Biochemist: What are we starting from?

Structural biologist: A nanobody against an N-acetyltransferase from Bacillota, possibly just one domain of it. The structures and outcomes are all predictions, with no measured affinities behind them.

Biochemist: The target sequence is: MSDAIREILSFGFNQLGSVRIQAFVCTENVASTEILKKFKFKEEGCLRQFECHSVTGECKDMWVYGLLNTEFQK

The starting nanobody is: QVQLQESGGGLVQAGGSLKLSCTASGLIDDITELGWFRQIARKKREFVASIVEAFGLINYLDSVKGRFIISRDDAKNTLYLQMNSLKPEDTAVYYCAAIKFSGRPYPEDYPYYWGQGTQVTVSS

Backbone model:
């Protein structure tokens, strides 16, 4: 997983030239947030009931994480 | 094996909108990344957009940013590409693609899985 994430970030920043990459993670998903922190993503907010399940209608809070190109290159 | 089937292509006037769907079946629980590529006539396939579901990580080709929106519906195992403000240069065969996570991301001998493609034609 970590090596896959590193290659995806490299593609976005180095090949596509993105200034910023963002991630959305369910607030209950600690494993994913730990991985984002490993890659130096910064938590930028919580979007309440941001994603709702199309069948059950249940909605989940999502962390917003961001990483800047300048932060990735360091 | 992952099987991908695109739908939603067609003919649309410039400035119009179209929504592509890609239904995934097979052993999809270790897919790392889903995305869209396109092949413009006589050119190599180019990346359009991708999403890493576990993290909502989204990449876009610069020329489609702000016009195309990639999304996924986990309940339906379906990937979408909403294409707005379409231009004649968006005319292409659009392919859905997937990378199956194997504990090693993108090994040299680990291929992308591809759909059959769906034609999008944007008339002026």
């Amino acid at each position: 997983m970590s090596d896959a994430i590193r290659e995806i970030l490299s593609f976005g920043f180095n090949q596509l030239g993105s200034v910023r990459i963002q991630a959305f993670v369910c607030t209950e998903n600690v494993a994913s947030t730990e991985i984002l922190k490993k890659f130096k993503f910064k938590e930028e907010g919580c979007l309440r009931q941001f994603e709702c399940h199309s069948v059950t209608g249940e909605c989940k809070d999502m962390w917003v994480y961001g990483l800047l190109n300048t932060e990735f290159q360091k | 094996q992952v099987q991908l089937q695109e739908s939603g292509g067609g003919l649309v006037q410039a400035g119009g909108s179209l929504k592509l769907s890609c239904t995934a079946s097979g052993l999809i629980d270790d897919i790392t990344e889903l995305g869209w590529f396109r092949q413009i006539a006589r050119k190599k396939r180019e990346f359009v957009a991708s999403i890493v579901e576990a993290f909502g990580l989204i990449n876009y080709l610069d020329s489609v940013k702000g016009r195309f929106i990639i999304s996924r519906d986990d309940a339906k195992n379906t990937l979408y590409l909403q294409m707005n403000s379409l231009k004649p240069e968006d005319t292409a065969v659009y392919y859905c693609a997937a990378i199956k996570f194997s504990g090693r991301p993108y090994p040299e001998d680990y291929p992308y899985y591809w759909g059959q493609g769906t034609q999008v034609t944007v008339s002026s």

How does it sit?

Structural biologist: Numbering each chain sequentially, CDR2 makes most of the contacts, through V52, F55, L57 and N59, on a largely hydrophobic face of target helices and strands. Binder E33 touches target I8. In the framework, F47 meets target F11 and L16, and D73 hydrogen-bonds to target S54.

Biochemist: The first trial makes two replacements, N59→I and P105→F. N59 touches target L16, while P105, in CDR3, has no steady contact. What happens?

Structural biologist: Predicted binding is weaker, with no reliable pose to explain why. The starting design remains the parent, our best so far.

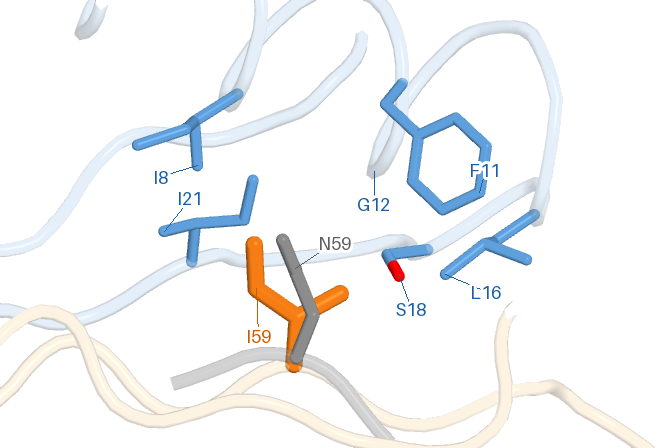
N59→I near target F11, L16 and I21, with the old side chain gray, the new one orange and target residues blue. Here and below, any dashes link polar atoms that lie close in one sampled model; the text counts only contacts that most of the models share.

Biochemist: What about N59→W at that L16 contact, with Y106→F at a CDR3 position lacking a stable partner?

Structural biologist: It is inferior by the score and cannot be placed confidently. Tryptophan may be too bulky, though neither replacement is isolated.

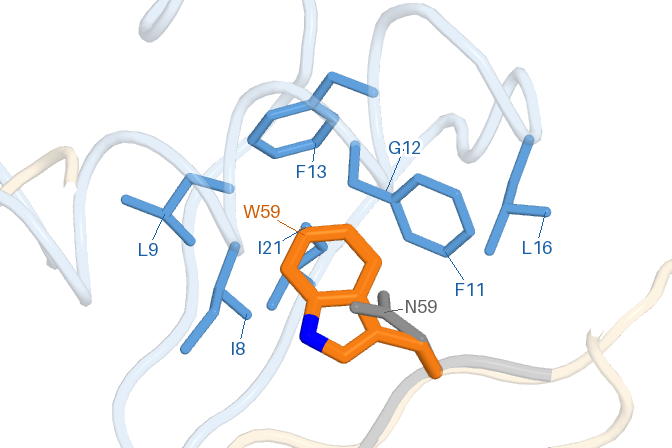
N59→W overlaid on the parent's pose, near target F11, G12 and L16.

Biochemist: Next come E33→Y and F55→G. E33 touches target I8. F55 lies against target M1, I5, S32, I35 and L36, and its backbone hydrogen-bonds to F24.

Structural biologist: By the model, this is less likely to bind, and its pose is uncertain. Glycine plausibly leaves that hydrophobic patch empty, but the tyrosine could also matter.

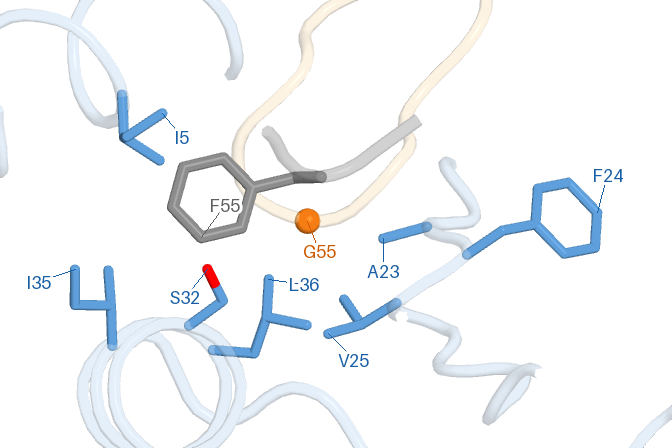
F55→G overlaid on the parent's pose, near target I5, I35 and L36.

Biochemist: And N59→S, beside target L16, with Y106→T at the unengaged CDR3 position?

Structural biologist: It is predicted to bind more weakly, without a dependable pose. Serine probably offers little to such nonpolar surroundings, though threonine may contribute.

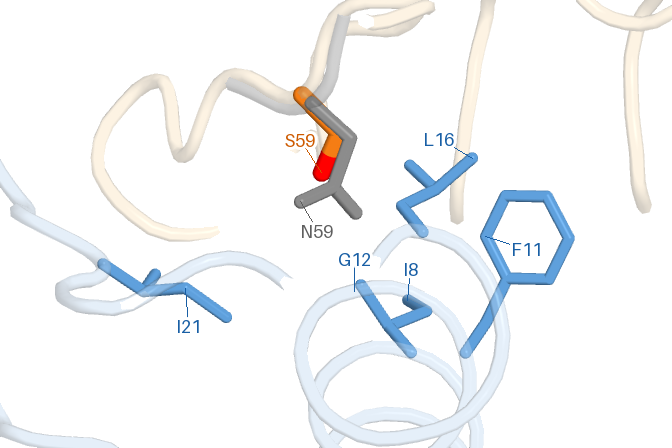
N59→S overlaid on the parent's pose, near target F11, L16 and I21.

Biochemist: L57 rests on target A23 and F41. How does L57→Y fare alone?

Structural biologist: Predicted binding is weaker, and no convincing pose emerges. The rigid ring and its hydroxyl probably suit this hydrophobic recess poorly.

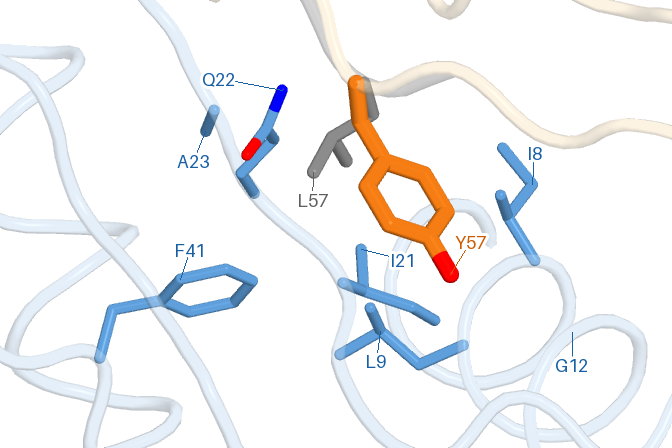
L57→Y overlaid on the parent's pose, near target I21, A23 and F41.

Biochemist: Take F55→H, in the patch around target I35 and L36, with P105→G, where proline has no regular partner.

Structural biologist: This is inferior by the score, with an unresolved placement. Histidine may be too polar, or glycine may loosen CDR3.

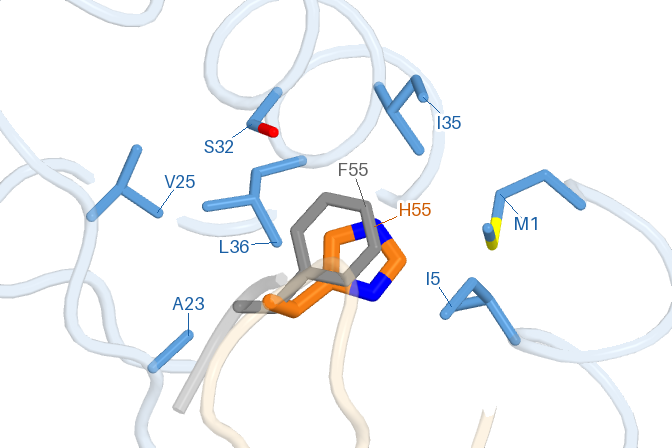
F55→H overlaid on the parent's pose, near target I5, I35 and L36.

Biochemist: Now L57→M and N59→L, at the contacts with target A23 and F41, and with L16, respectively?

Structural biologist: The pair is predicted to bind more tightly and becomes the parent. M57 adds target I5 and I21, L59 adds F11, G12 and I21, and binder Y110 reaches target E7. Burying more nonpolar surface probably helps, though the credit cannot be divided.

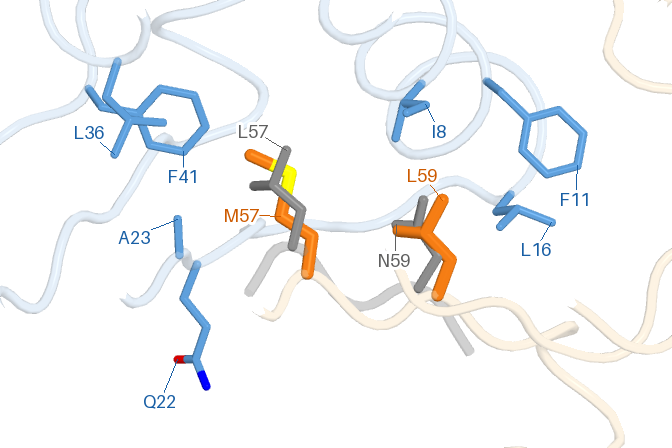
L57→M and N59→L near target F11, L16, A23 and F41.

Biochemist: In CDR3, what about F101→L and D109→K? Here F101 lies against target D3, A4 and E7, and D109 has no steady contact.

Structural biologist: The variant is superior by the score, so both carry forward. L101 only grazes target M1, and K109 finds no lasting partner. The contacts do not explain the gain.

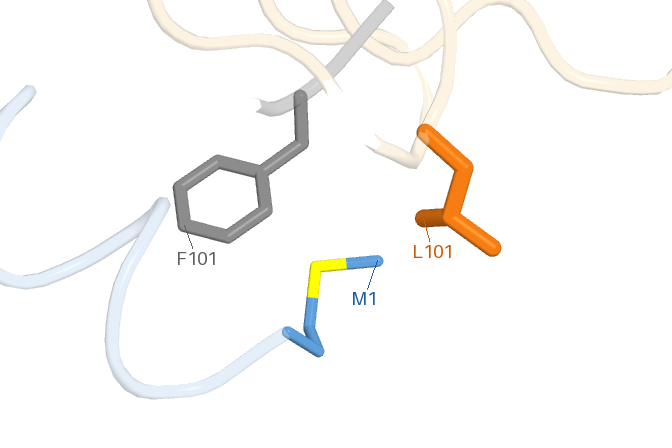
F101→L near target M1, with the earlier binder overlaid on the new pose.

Biochemist: Then F55→I alone, replacing the ring against target M1, I5, S32, I35 and L36, at the backbone bond to F24?

Structural biologist: Predicted binding is stronger, giving a new parent. I55 keeps those side-chain partners except M1. Binder G56 takes over the backbone bond to F24, the backbone of binder A54 bonds to target S32, and M57 trades target A23 for I8. A more compact hydrophobe seems to let the loop settle differently.

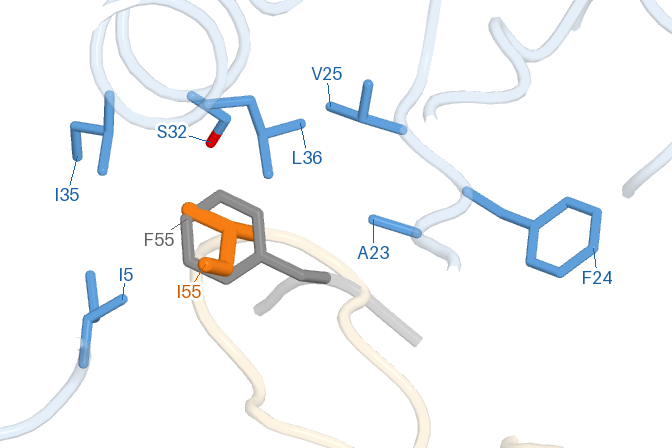
F55→I near target I5, S32, I35 and L36.

Biochemist: M57 now touches target I8, L9, I21 and F41. What does M57→I do?

Structural biologist: It is more likely to bind, by the model, and is kept. I57 contacts target L9, L36 and F41. Binder E33 regains target I8, while binder P107 leaves target F11. The stiffer, branched side chain may fit the recess with less loss of freedom.

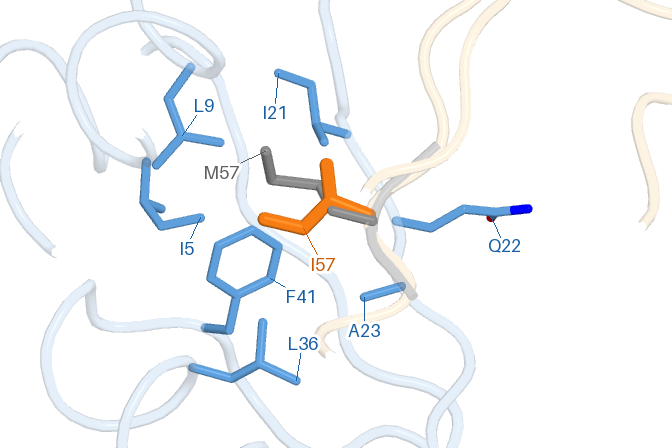
M57→I near target L9, L36 and F41.

Biochemist: Consider I55→F with L59→F. I55 meets target I5, I35 and L36, while L59 covers I8, F11, G12, L16 and I21.

Structural biologist: Predicted binding is far weaker. F59 keeps leucine's partners, but F55 reclaims the F24 backbone bond from G56. I57 exchanges target L9 for I21 and A23, and E33 loses I8. This seems to undo the earlier rearrangement, and F59 may add crowding.

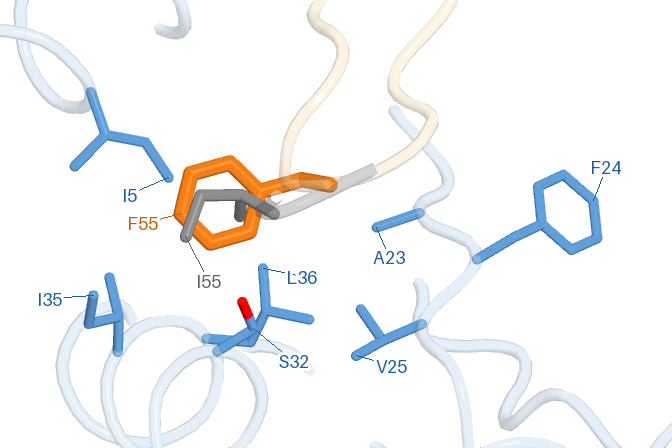
I55→F near target I5, F24, I35 and L36.

Biochemist: What of A54→I and G56→I, whose backbones currently bond to target S32 and F24, respectively?

Structural biologist: They are markedly inferior by the score. I54 touches target M1 instead, I56 keeps its bond and leans on F24, and binder Y106 reaches target F11. However, I57 loses L9, L36 and F41, so the added bulk probably lifts it from its recess.

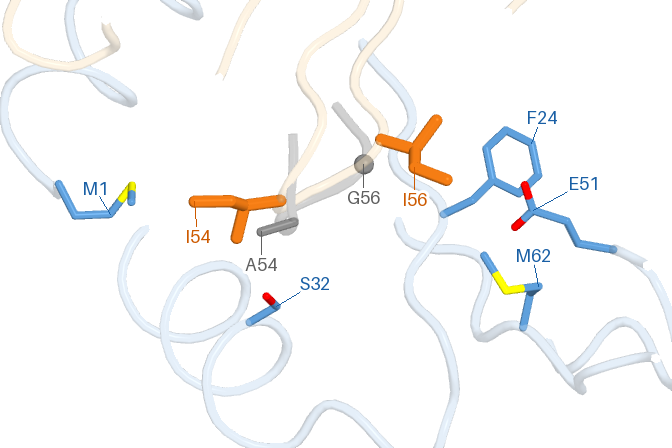
A54→I and G56→I near target M1, F24 and S32.

Biochemist: And T32→M, at a CDR1 position without steady contact, plus L59→Y, in the patch around target F11 and I21?

Structural biologist: The model makes it much less likely to bind and gives no trustworthy pose. Tyrosine may be too large beside target G12, though methionine's effect is unknown.

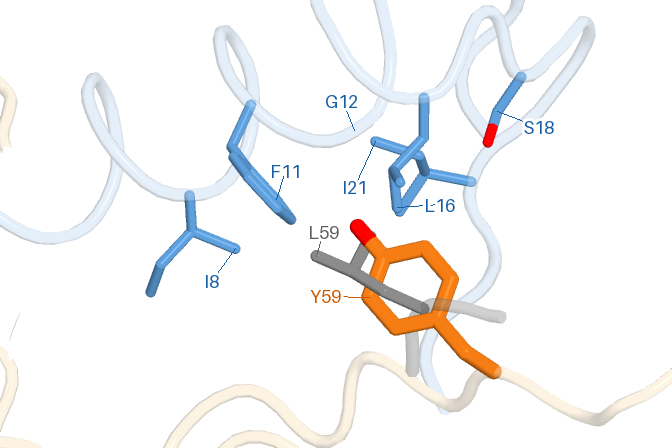
L59→Y near target F11, G12, L16 and I21.

Biochemist: Suppose we take I57→M, against target L9, L36 and F41, with L59→P, against the F11 patch?

Structural biologist: It is predicted to bind far more weakly, with no settled pose. Methionine was accommodated earlier, although isoleucine was preferred, so I mainly suspect proline, which can distort a strand.

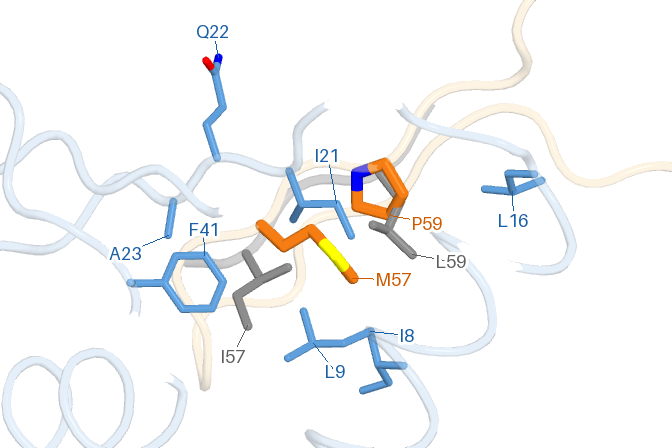
I57→M and L59→P overlaid on the parent's pose, near target L9, L16, I21 and F41.

Biochemist: How about I57→R in that same recess, with Y106→I, where tyrosine now touches target E7?

Structural biologist: Predicted binding is much weaker, and the placement is unreliable. Burying a charge among hydrophobes is a likely cost, but losing the tyrosine may also count.

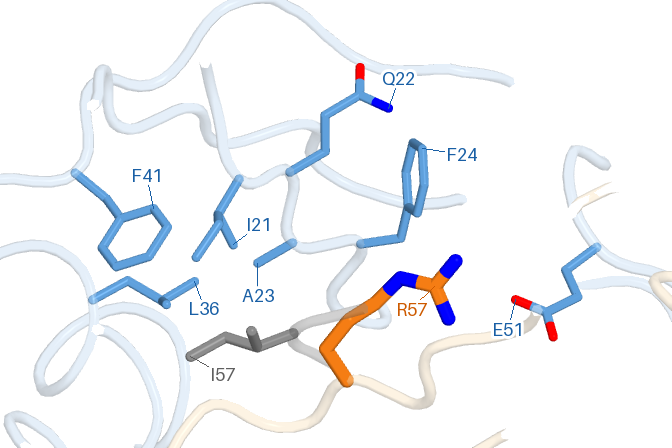
I57→R near target I21, L36 and F41.

Biochemist: Next are I58→L and G103→D. I58 lies on target F24 and makes a backbone bond to Q22. G103 has no stable partner.

Structural biologist: This is superior by the score and becomes the parent. L58 keeps the same contacts, and D103 makes no steady ones. Binder I57, L101 and R104 gain target I5, M1 and I8, respectively, while A54 loses its S32 bond. The benefit may be indirect, from either replacement.

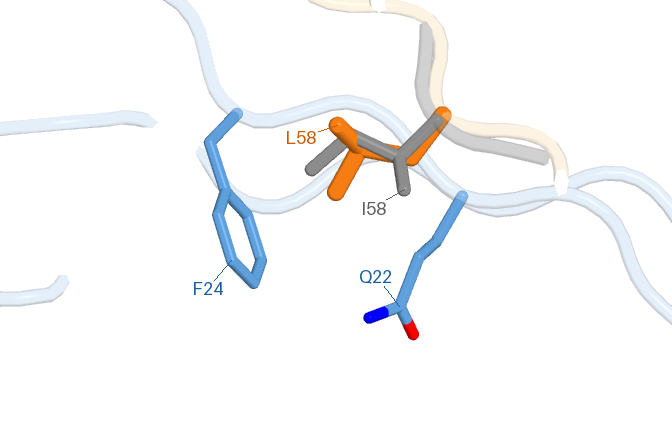
I58→L near target Q22 and F24.

Biochemist: What about I55→S and L59→K? I55 now touches target I35 and L36, and L59 touches I8, F11, G12 and I21.

Structural biologist: By the model, it is far less likely to bind, and no firm pose is found. Both put polar groups into hydrophobic patches, so either could be responsible.

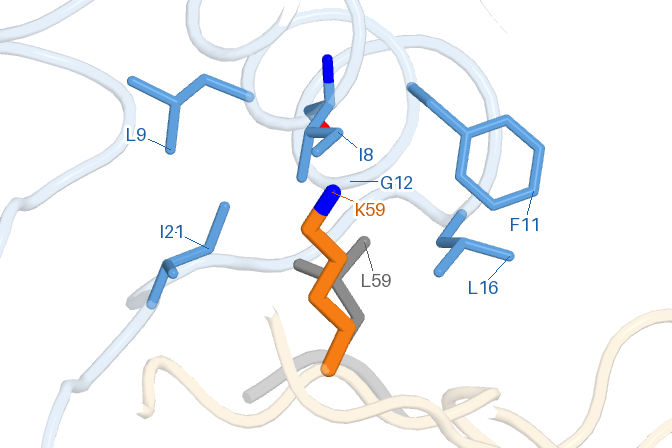
L59→K overlaid on the parent's pose, near target I8, F11 and I21.

Biochemist: Which design is best overall?

Structural biologist: The current parent, which carries F55→I, L57→I, I58→L, N59→L, F101→L, G103→D and D109→K. It is far superior to the start by the score, with a confidently predicted interface.

Its sequence is: QVQLQESGGGLVQAGGSLKLSCTASGLIDDITELGWFRQIARKKREFVASIVEAIGILLYLDSVKGRFIISRDDAKNTLYLQMNSLKPEDTAVYYCAAIKLSDRPYPEKYPYYWGQGTQVTVSS

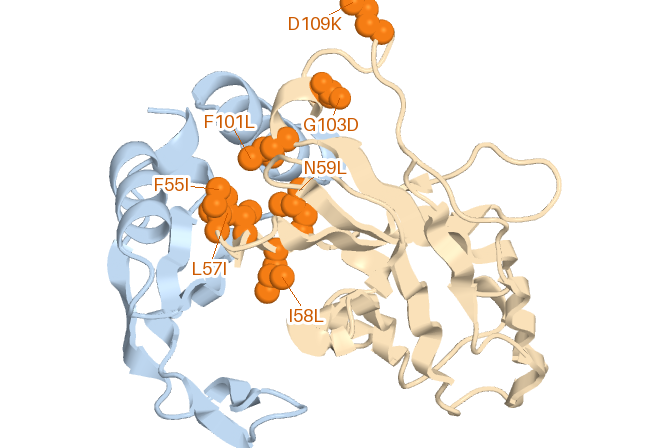
The final complex, with the target pale blue, the binder pale orange and side chains that differ from the start as orange spheres.

Biochemist: So what does this target want from a binder?

Structural biologist: The predictions favor medium-sized aliphatic side chains along CDR2: I55 against target I35 and L36, I57 among I5, L9, L36 and F41, L58 on F24, and L59 over I8, F11, G12 and I21. The backbones of G56 and L58 bond to the target strand at F24 and Q22. Binder E33, F47, V52 and D73 retain their starting contacts, while L101, R104 and P105 in CDR3 cover the target's N-terminal end.

They favor keeping binder positions 54 and 56 small, and avoiding aromatic, polar or charged side chains at 55, 57 and 59, as well as proline at 59. Shape probably matters too, since the variant with isoleucine at 59 fell behind. The isoleucine preferences at 55 and 57 rest on single replacements, while most of the rest is inferred from pairs and is less certain.